Client: What is the target, and where does the binder sit?

Consultant: It is an Immunity 22 family protein from Gammaproteobacteria, or possibly one domain of it. The site is a largely acidic surface of loops and a short helical stretch, with a few aromatic and aliphatic side chains.

Client: The target sequence is: MSDNKVHLWIGSNFLSEEDYMSYFELDYSTEGDIDDPNYKVRGFCRDLGIKWYDEDFIGIIPREENEVSLDILLEEAAIDEDEIKTVKAKCKSLGIKKANAMVWYADAELNIKPDSAISYNGLKYIGLFEGD

The starting antibody Fv is: VH: DVQLQESGPSLVKPSQTLSLTCSVTGDSILRGKWSWIRKFPGNRLEYMGYVSRSGGAFYNPSLKSRISITRDTSKNQYYLDLNSVTTEDTATYYCANSLFDYWGQGTLVTVSA VL: DIVLTQSPATLSVTPGNSVSLSCRASQSVRSRLHWYQQKSHESPRLLIKFATTLESGIPSRFSGSGSGTDFTLSINSVETEDFGMYFCQQSGGPLYTFGGGTKLEIK

The predicted pose of the binder on its target:
């Protein structure tokens, strides 16, 4: 319970499902040996500046077909209801009024410093919030 | 409720391939990681590896040349193949979900001539 | 590999007394240390996850503490159903490893 914070990304991505999901894939060609010279840091890991993340602790929320209001999108968020107003304010300050994509990651399982100025596959980093 | 069940032979001859199936009900094997663990005589546990959400596999380096973990999403099953077994591979084999809160009942595999 | 060293190897206790089991990691695993109970002919049962979090359905007499490299499982007022093997397991790196176990037995 004390470790129930999540990182949140929100934005829009209209690539095919295959292309959208490939951004989050880890390189298993070295079978988990991240120190192998052939290991490739891809996608989400590259943009976060990390080599590996635990697939059990990411939530890649199914995209909406079109952009929807933040109220609709945030119904699926794994964040405390008391955080919703703060999330909306952060989205507005980042220029996000509507979106179709959302991702969360458990803070206790990832030591990162995401950058709100970077595009993460069309999503922006919103912040760290109490999980639900 | 998630349930996992191992199935396969209980006796395998040295140099053969040990092949096991884990049947999963109550959850989709497309979610998270799905693992194989074994327990040797003398109560030593060894993590063998997993198949990931994307279908990629991670293997314990000590088994890397001999192990294969695969899945069949249409059957909601995943598999262990361990090649070139010796008597030192005699163990109880477990399948388990990603956070190890659900385990199969285990299946004893004896490698003997 | 991250080596987990459990001590003692065997712990004899009279029911009603309290005990502590140690698990030490060869390098920091932060809070990614988990505890399991395994009785004869049964599968491992998760007791404590992430060093301190009690798994749903586990009696409150079990508790976990520690971080980094030094971890403890405590059992207040041991009951006869608690006898068996106890293992720690780390998820701090891609390769998970288990400790060698502590056997809890009746004195």
């Amino acid at each position: 319970m004390s470790d129930n914070k999540v990182h949140l990304w929100i934005g829009s991505n209209f690539l095919s499902e295959e292309d959208y999901m490939s951004y989050f894939e880890l390189d298993y060609s070295t079978e988990g040996d991240i120190d192998d010279p052939n290991y490739k840091v891809r996608g989400f890991c590259r943009d976060l500046g990390i080599k590996w993340y635990d697939e059990d602790f990411i939530g890649i929320i199914p995209r909406e077909e079109n952009e929807v209001s933040l109220d609709i999108l945030l119904e699926e968020a794994a964040i405390d209801e008391d955080e919703i107003k703060t999330v909306k304010a952060k989205c507005k300050s980042l220029g996000i009024k509507k979106a179709n994509a959302m991702v969360w990651y458990a803070d206790a399982e990832l030591n990162i410093k995401p950058d709100s100025a970077i595009s993460y596959n069309g999503l922006k980093y919103i912040g760290l919030f109490e999980g639900d | 409720d998630v349930q996992l069940q191992e199935s396969g032979p209980s006796l395998v001859k040295p140099s053969q391939t040990l092949s096991l199936t884990c049947s999963v009900t109550g959850d989709s094997i497309l979610r998270g990681k799905w693992s194989w663990i074994r327990k040797f005589p003398g109560n030593r546990l060894e993590y063998m590896g997993y198949v990931s959400r994307s279908g990629g596999a991670f293997y314990n380096p000590s088994l890397k040349s001999r192990i294969s973990i695969t899945r069949d999403t249409s059957k909601n099953q995943y598999y262990l193949d361990l090649n070139s077994v010796t008597t030192e591979d005699t163990a109880t084999y477990y399948c388990a979900n990603s956070l190890f809160d659900y385990w199969g009942q285990g299946t004893l595999v004896t490698v003997s001539a | 590999d991250i080596v987990l060293t459990q001590s003692p190897a065997t712990l004899s206790v009279t029911p009603g007394n309290s005990v502590s089991l140690s698990c030490r990691a060869s390098q920091s695993v932060r809070s990614r240390l988990h505890w399991y109970q395994q009785k004869s002919h049964e599968s491992p049962r998760l007791l404590i996850k992430f060093a301190t979090t009690l798994e749903s359905g586990i009696p409150s007499r079990f508790s976990g503490s520690g971080s980094g490299t030094d971890f403890t499982l405590s059992i207040n007022s041991v009951e006869t159903e608690d006898f068996g093997m106890y293992f720690c397991q780390q998820s701090g790196g891609p390769l998970y490893t288990f400790g060698g176990g502590t056997k809890l037995e009746i004195k």

How should I read your answers?

Consultant: Every structure and binding effect here is computed, and none is measured. Numbering runs sequentially along each chain, with no antibody scheme. Binder residues are marked heavy or light. Each round is compared with the incumbent, the best design so far.

Client: We begin with heavy Tyr59Lys, in CDR-H2. The tyrosine rests against target Glu31.

Consultant: The variant is a better predicted binder and becomes the incumbent. Lysine keeps that contact and adds a salt bridge and a backbone-to-backbone hydrogen bond with Glu31. These polar links probably suit a glutamate better than ring packing alone.

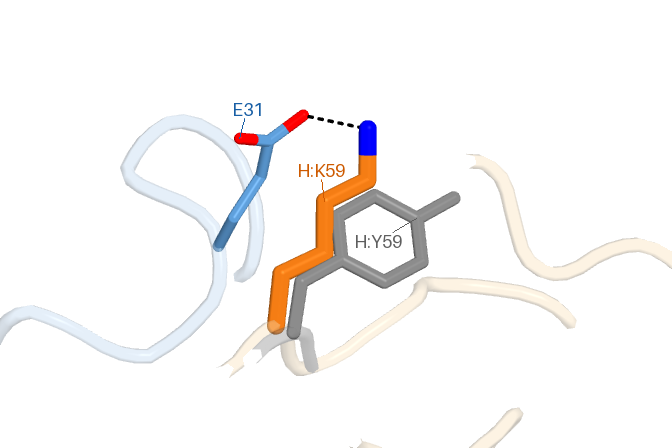
Heavy Tyr59Lys beside target Glu31, with the old side chain gray, the new one orange and target residues blue. The close-ups each come from a single predicted structure, whose polar contacts are dashed; only those that persist from model to model count as bonds in the text.

Client: What about light Pro94Gln? This CDR-L3 proline lies against target Ile34 and Trp52.

Consultant: Predicted binding is about the same, so proline stays. Glutamine still touches Ile34, loses Trp52 and hydrogen-bonds to the backbone of target Gly32. The new bond may offset the lost nonpolar contact.

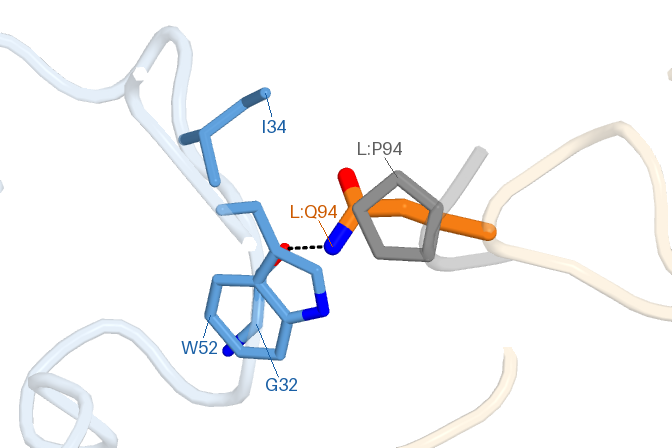
Light Pro94Gln with target Gly32, Ile34 and Trp52.

Client: Suppose light Pro94Glu replaces that same proline, together with heavy Gly56Asp, where the glycine grazes target Tyr28.

Consultant: That design is far less likely to bind, by the model, and is dropped. It has no reliable pose from which to read contacts. Two added negative charges may be repelled by this acidic surface, and losing glycine could strain the loop, but neither swap can be blamed individually.

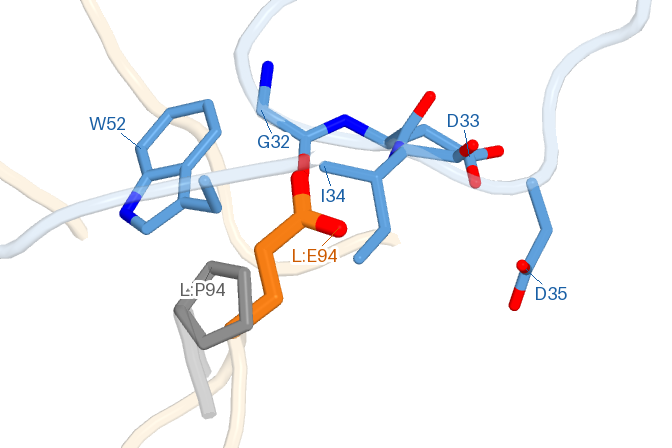
Light Pro94Glu, overlaid on the incumbent's pose, with target Gly32, Asp33, Ile34, Asp35 and Trp52.

Client: Next are heavy Ser98Asn and light Tyr96Pro. The CDR-H3 serine touches and hydrogen-bonds to target Asp56, while the tyrosine brushes target Asp54.

Consultant: The pair makes a poorer predicted binder, and neither is kept. Asparagine preserves both interactions with Asp56, whereas proline has no consistent target contact. Proline might distort CDR-L3, or asparagine might fit less comfortably. This round cannot separate them.

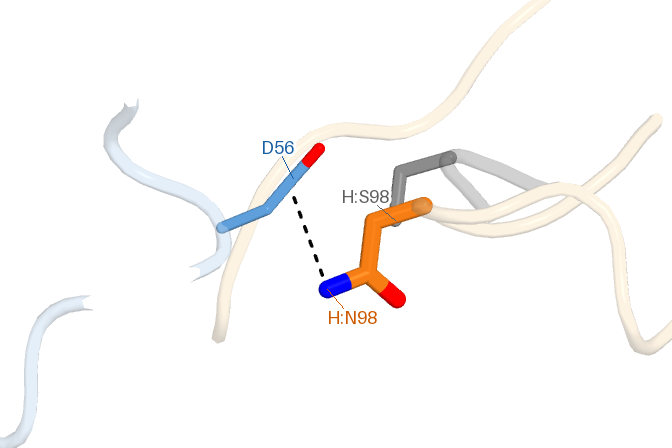
Heavy Ser98Asn beside target Asp56.

Client: And light Ser31Asn, in CDR-L1? The serine hydrogen-bonds to target Glu109 through both backbone and side chain.

Consultant: The variant is about as likely to bind, by the model, so serine remains. Asparagine only skims Glu109. Light Arg30 trades its hydrogen bond to the Glu109 backbone for a salt bridge with target Asp107, and light Arg32 loses its bridge to target Asp54. The loop seems able to compensate by switching acidic partners.

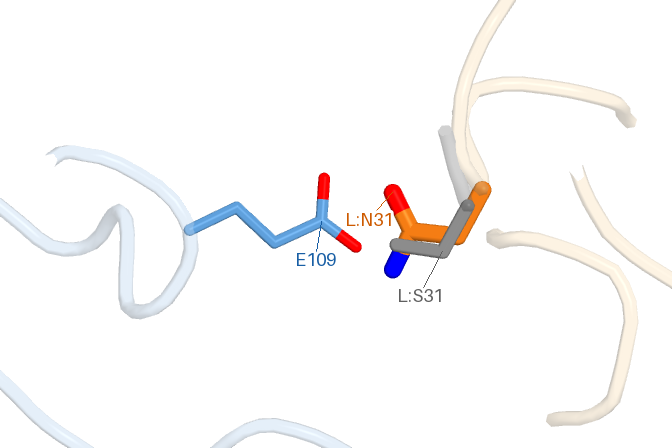
Light Ser31Asn beside target Glu109.

Client: Heavy Ser54 has only faint contact with target Glu25 and Tyr28. How does Ser54Ile fare?

Consultant: It gives a poorer predicted binder and is set aside. Isoleucine sits more firmly against both residues, but heavy Leu99 loses contact with target Phe57. The branched side chain may shift the fit, so closer packing in one place costs contact in another.

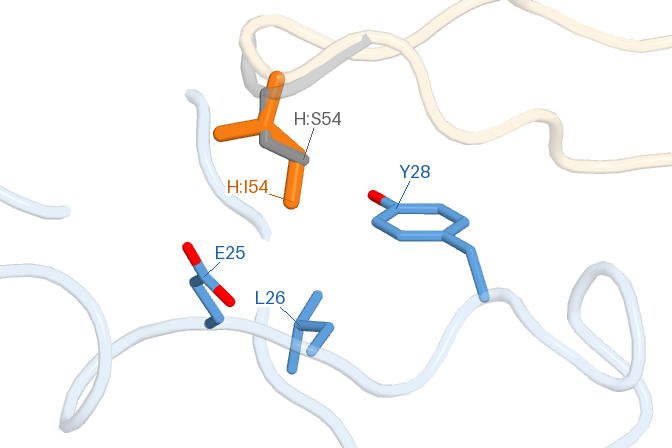
Heavy Ser54Ile with target Glu25, Leu26 and Tyr28.

Client: What happens with heavy Lys59Asn? The lysine has its packing, salt bridge and backbone bond with target Glu31.

Consultant: Predicted binding hardly moves, and lysine is retained. Asparagine keeps the packing and backbone bond, with a hydrogen bond in place of the salt bridge. Heavy Lys64 also gains a bridge to target Asp33. A positive charge at heavy 59 therefore looks optional, provided polar links to Glu31 remain.

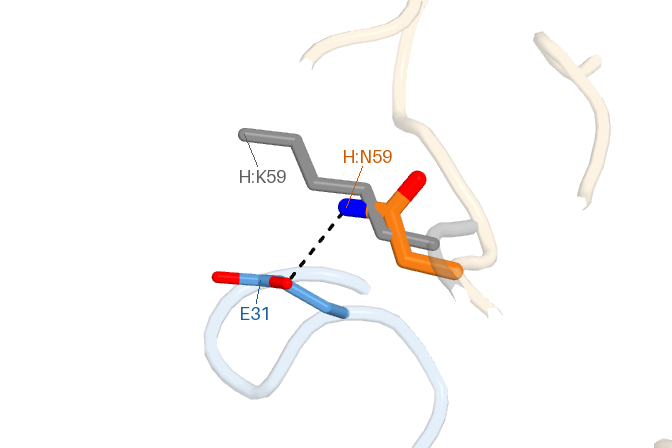
Heavy Lys59Asn beside target Glu31.

Client: Now take heavy Ala57Leu with heavy Phe58Met. The alanine just reaches target Tyr28 and Glu31, and the phenylalanine rests on target Gly32.

Consultant: Together they make a design more likely to bind, by the model, and it becomes the incumbent. Leucine lightly touches all three target residues, and methionine grazes Glu31 and Gly32. Heavy Ser52 and Ser54 gain hydrogen bonds to target Glu55, and light Arg30 bridges to target Asp107, while heavy Tyr50 loses its bond to Tyr28. CDR-H2 may settle differently, though this round credits neither swap alone.

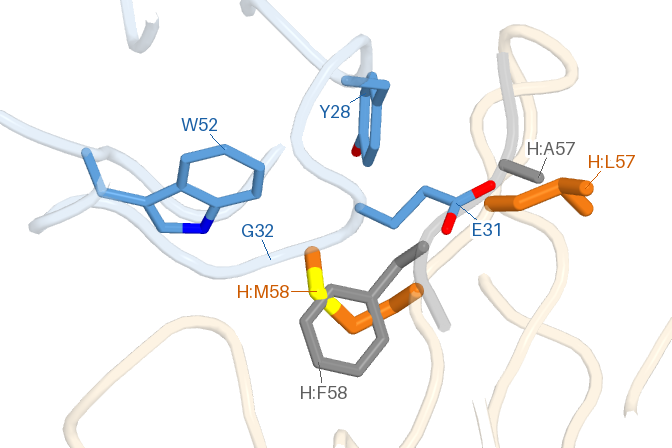
Heavy Ala57Leu and Phe58Met with target Tyr28, Glu31, Gly32 and Trp52.

Client: What of heavy Leu57Ala with heavy Lys59Tyr? The leucine skims target Tyr28, Glu31 and Gly32, and the lysine is bonded to Glu31.

Consultant: This is a poorer predicted binder, so the incumbent stands. Alanine no longer reaches Gly32, tyrosine merely rests on Glu31, and both serine bonds to target Glu55 disappear. Light Arg30 gains contact with target Glu109, and light Thr53 bonds to target Asp3, apparently without making up for the heavy-chain losses.

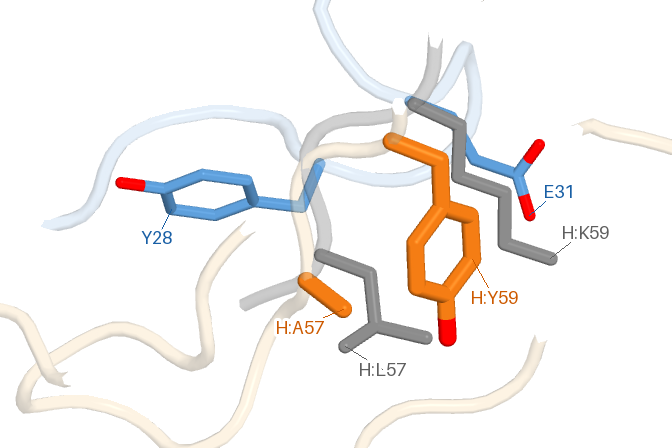
Heavy Leu57Ala and Lys59Tyr with target Tyr28 and Glu31.

Client: Light Arg32 lies against target Asp54 and forms salt bridges with it and target Asp107. What does Arg32His do?

Consultant: The design is neither a clearly better nor a clearly poorer predicted binder, and arginine stays. Histidine hydrogen-bonds to Asp107, while light Arg30 gives up its Asp107 bridge and leans on target Glu109. These bridges seem dispensable, perhaps because exposed charges gain little from pairing when water already solvates them.

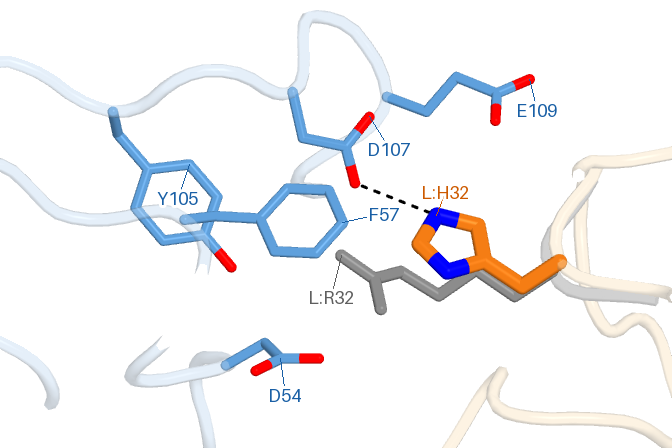
Light Arg32His with target Asp54, Phe57, Tyr105, Asp107 and Glu109.

Client: Consider heavy Trp34Arg, in CDR-H1. The tryptophan has no consistent contact with the target.

Consultant: By the model, this variant is more likely to bind, and it takes over as incumbent. Arginine makes no lasting contact either, and light Arg32 stops packing against target Asp54, so contacts do not explain the result. Long-range attraction to the acidic target or altered support for neighboring heavy Lys33 is conceivable.

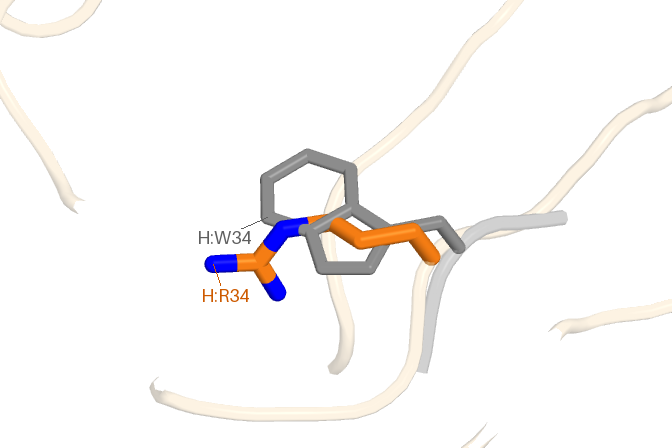
Heavy Trp34Arg, with no target residue near enough to be drawn.

Client: And heavy Leu57Ala by itself? The leucine now just brushes target Tyr28 and Glu31.

Consultant: Alanine yields a poorer predicted binder, so leucine is kept. The same faint contacts persist, and heavy Tyr50 gains packing against Tyr28. Leucine does matter, then, but the contacts do not show why. It may help shape the loop.

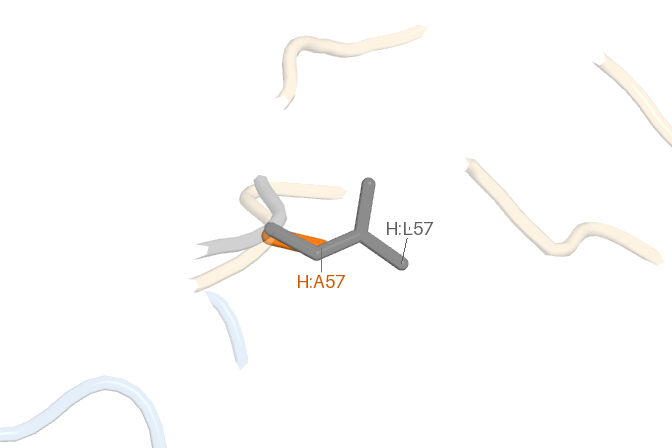
Heavy Leu57Ala, with no target residue close enough to appear.

Client: How about heavy Leu57Phe with light Leu95Ser? The heavy leucine has those same faint contacts, and the light one rests on target Gly32.

Consultant: The combination is less likely to bind, by the model, and is not carried forward. Phenylalanine presses against target Glu31, while serine has no stable target contact. Lost cover over Gly32 or an awkward ring could be responsible, as could both.

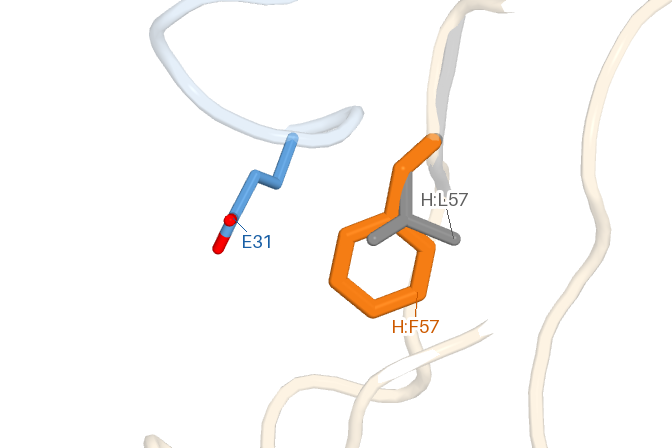
Heavy Leu57Phe beside target Glu31.

Client: What about heavy Met58Phe? In the incumbent, the methionine nestles against target Gly32 and Trp52.

Consultant: The result is a poorer predicted binder, and methionine stays. Phenylalanine keeps Gly32 but loses Trp52, although heavy Tyr50 regains packing and a hydrogen bond with target Tyr28. A flexible methionine probably reaches the tryptophan more easily than a rigid ring does.

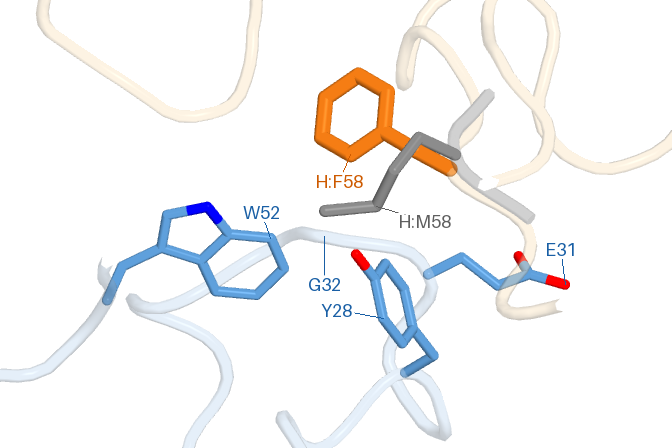
Heavy Met58Phe with target Tyr28, Glu31, Gly32 and Trp52.

Client: Which design is best overall?

Consultant: The one carrying heavy Trp34Arg, Ala57Leu, Phe58Met and Tyr59Lys, with the light chain unchanged. It is a far better predicted binder than the start, and its interface is modelled with confidence.

Its sequence is: VH: DVQLQESGPSLVKPSQTLSLTCSVTGDSILRGKRSWIRKFPGNRLEYMGYVSRSGGLMKNPSLKSRISITRDTSKNQYYLDLNSVTTEDTATYYCANSLFDYWGQGTLVTVSA VL: DIVLTQSPATLSVTPGNSVSLSCRASQSVRSRLHWYQQKSHESPRLLIKFATTLESGIPSRFSGSGSGTDFTLSINSVETEDFGMYFCQQSGGPLYTFGGGTKLEIK

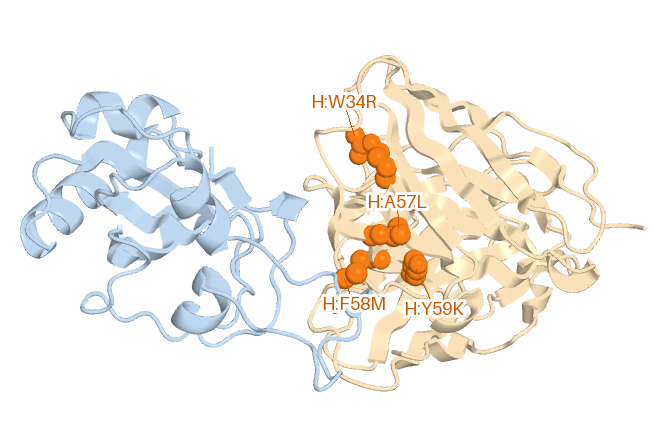
The final complex, with the target pale blue, the binder pale orange and side chains that differ from the start as orange spheres.

Client: So what does this target want from a binder?

Consultant: The predictions favor basic or hydrogen-bonding partners for its acids. Heavy Lys33 bridges target Asp54 and Asp56, though no swap tests it. Heavy Ser52, Arg53 and Ser54 bond to target Glu55, and lysine or asparagine at heavy 59 serves target Glu31. Light Ser31 and Arg32 meet target Glu109, Asp107 and Asp54, and each tolerates a polar substitute.

Nonpolar contacts complete the modelled interface. Heavy Met58, light Pro94 and light Leu95 together cover target Gly32, Ile34 and Trp52, while light Phe50 rests on target Phe57. Leucine at heavy 57 and arginine at heavy 34 are also favored, despite little or no direct contact.

The predictions argue against isoleucine at heavy 54, alanine at heavy 57, phenylalanine at heavy 58 and tyrosine at heavy 59. Above all, they disfavor adding acids at heavy 56 and light 94 together.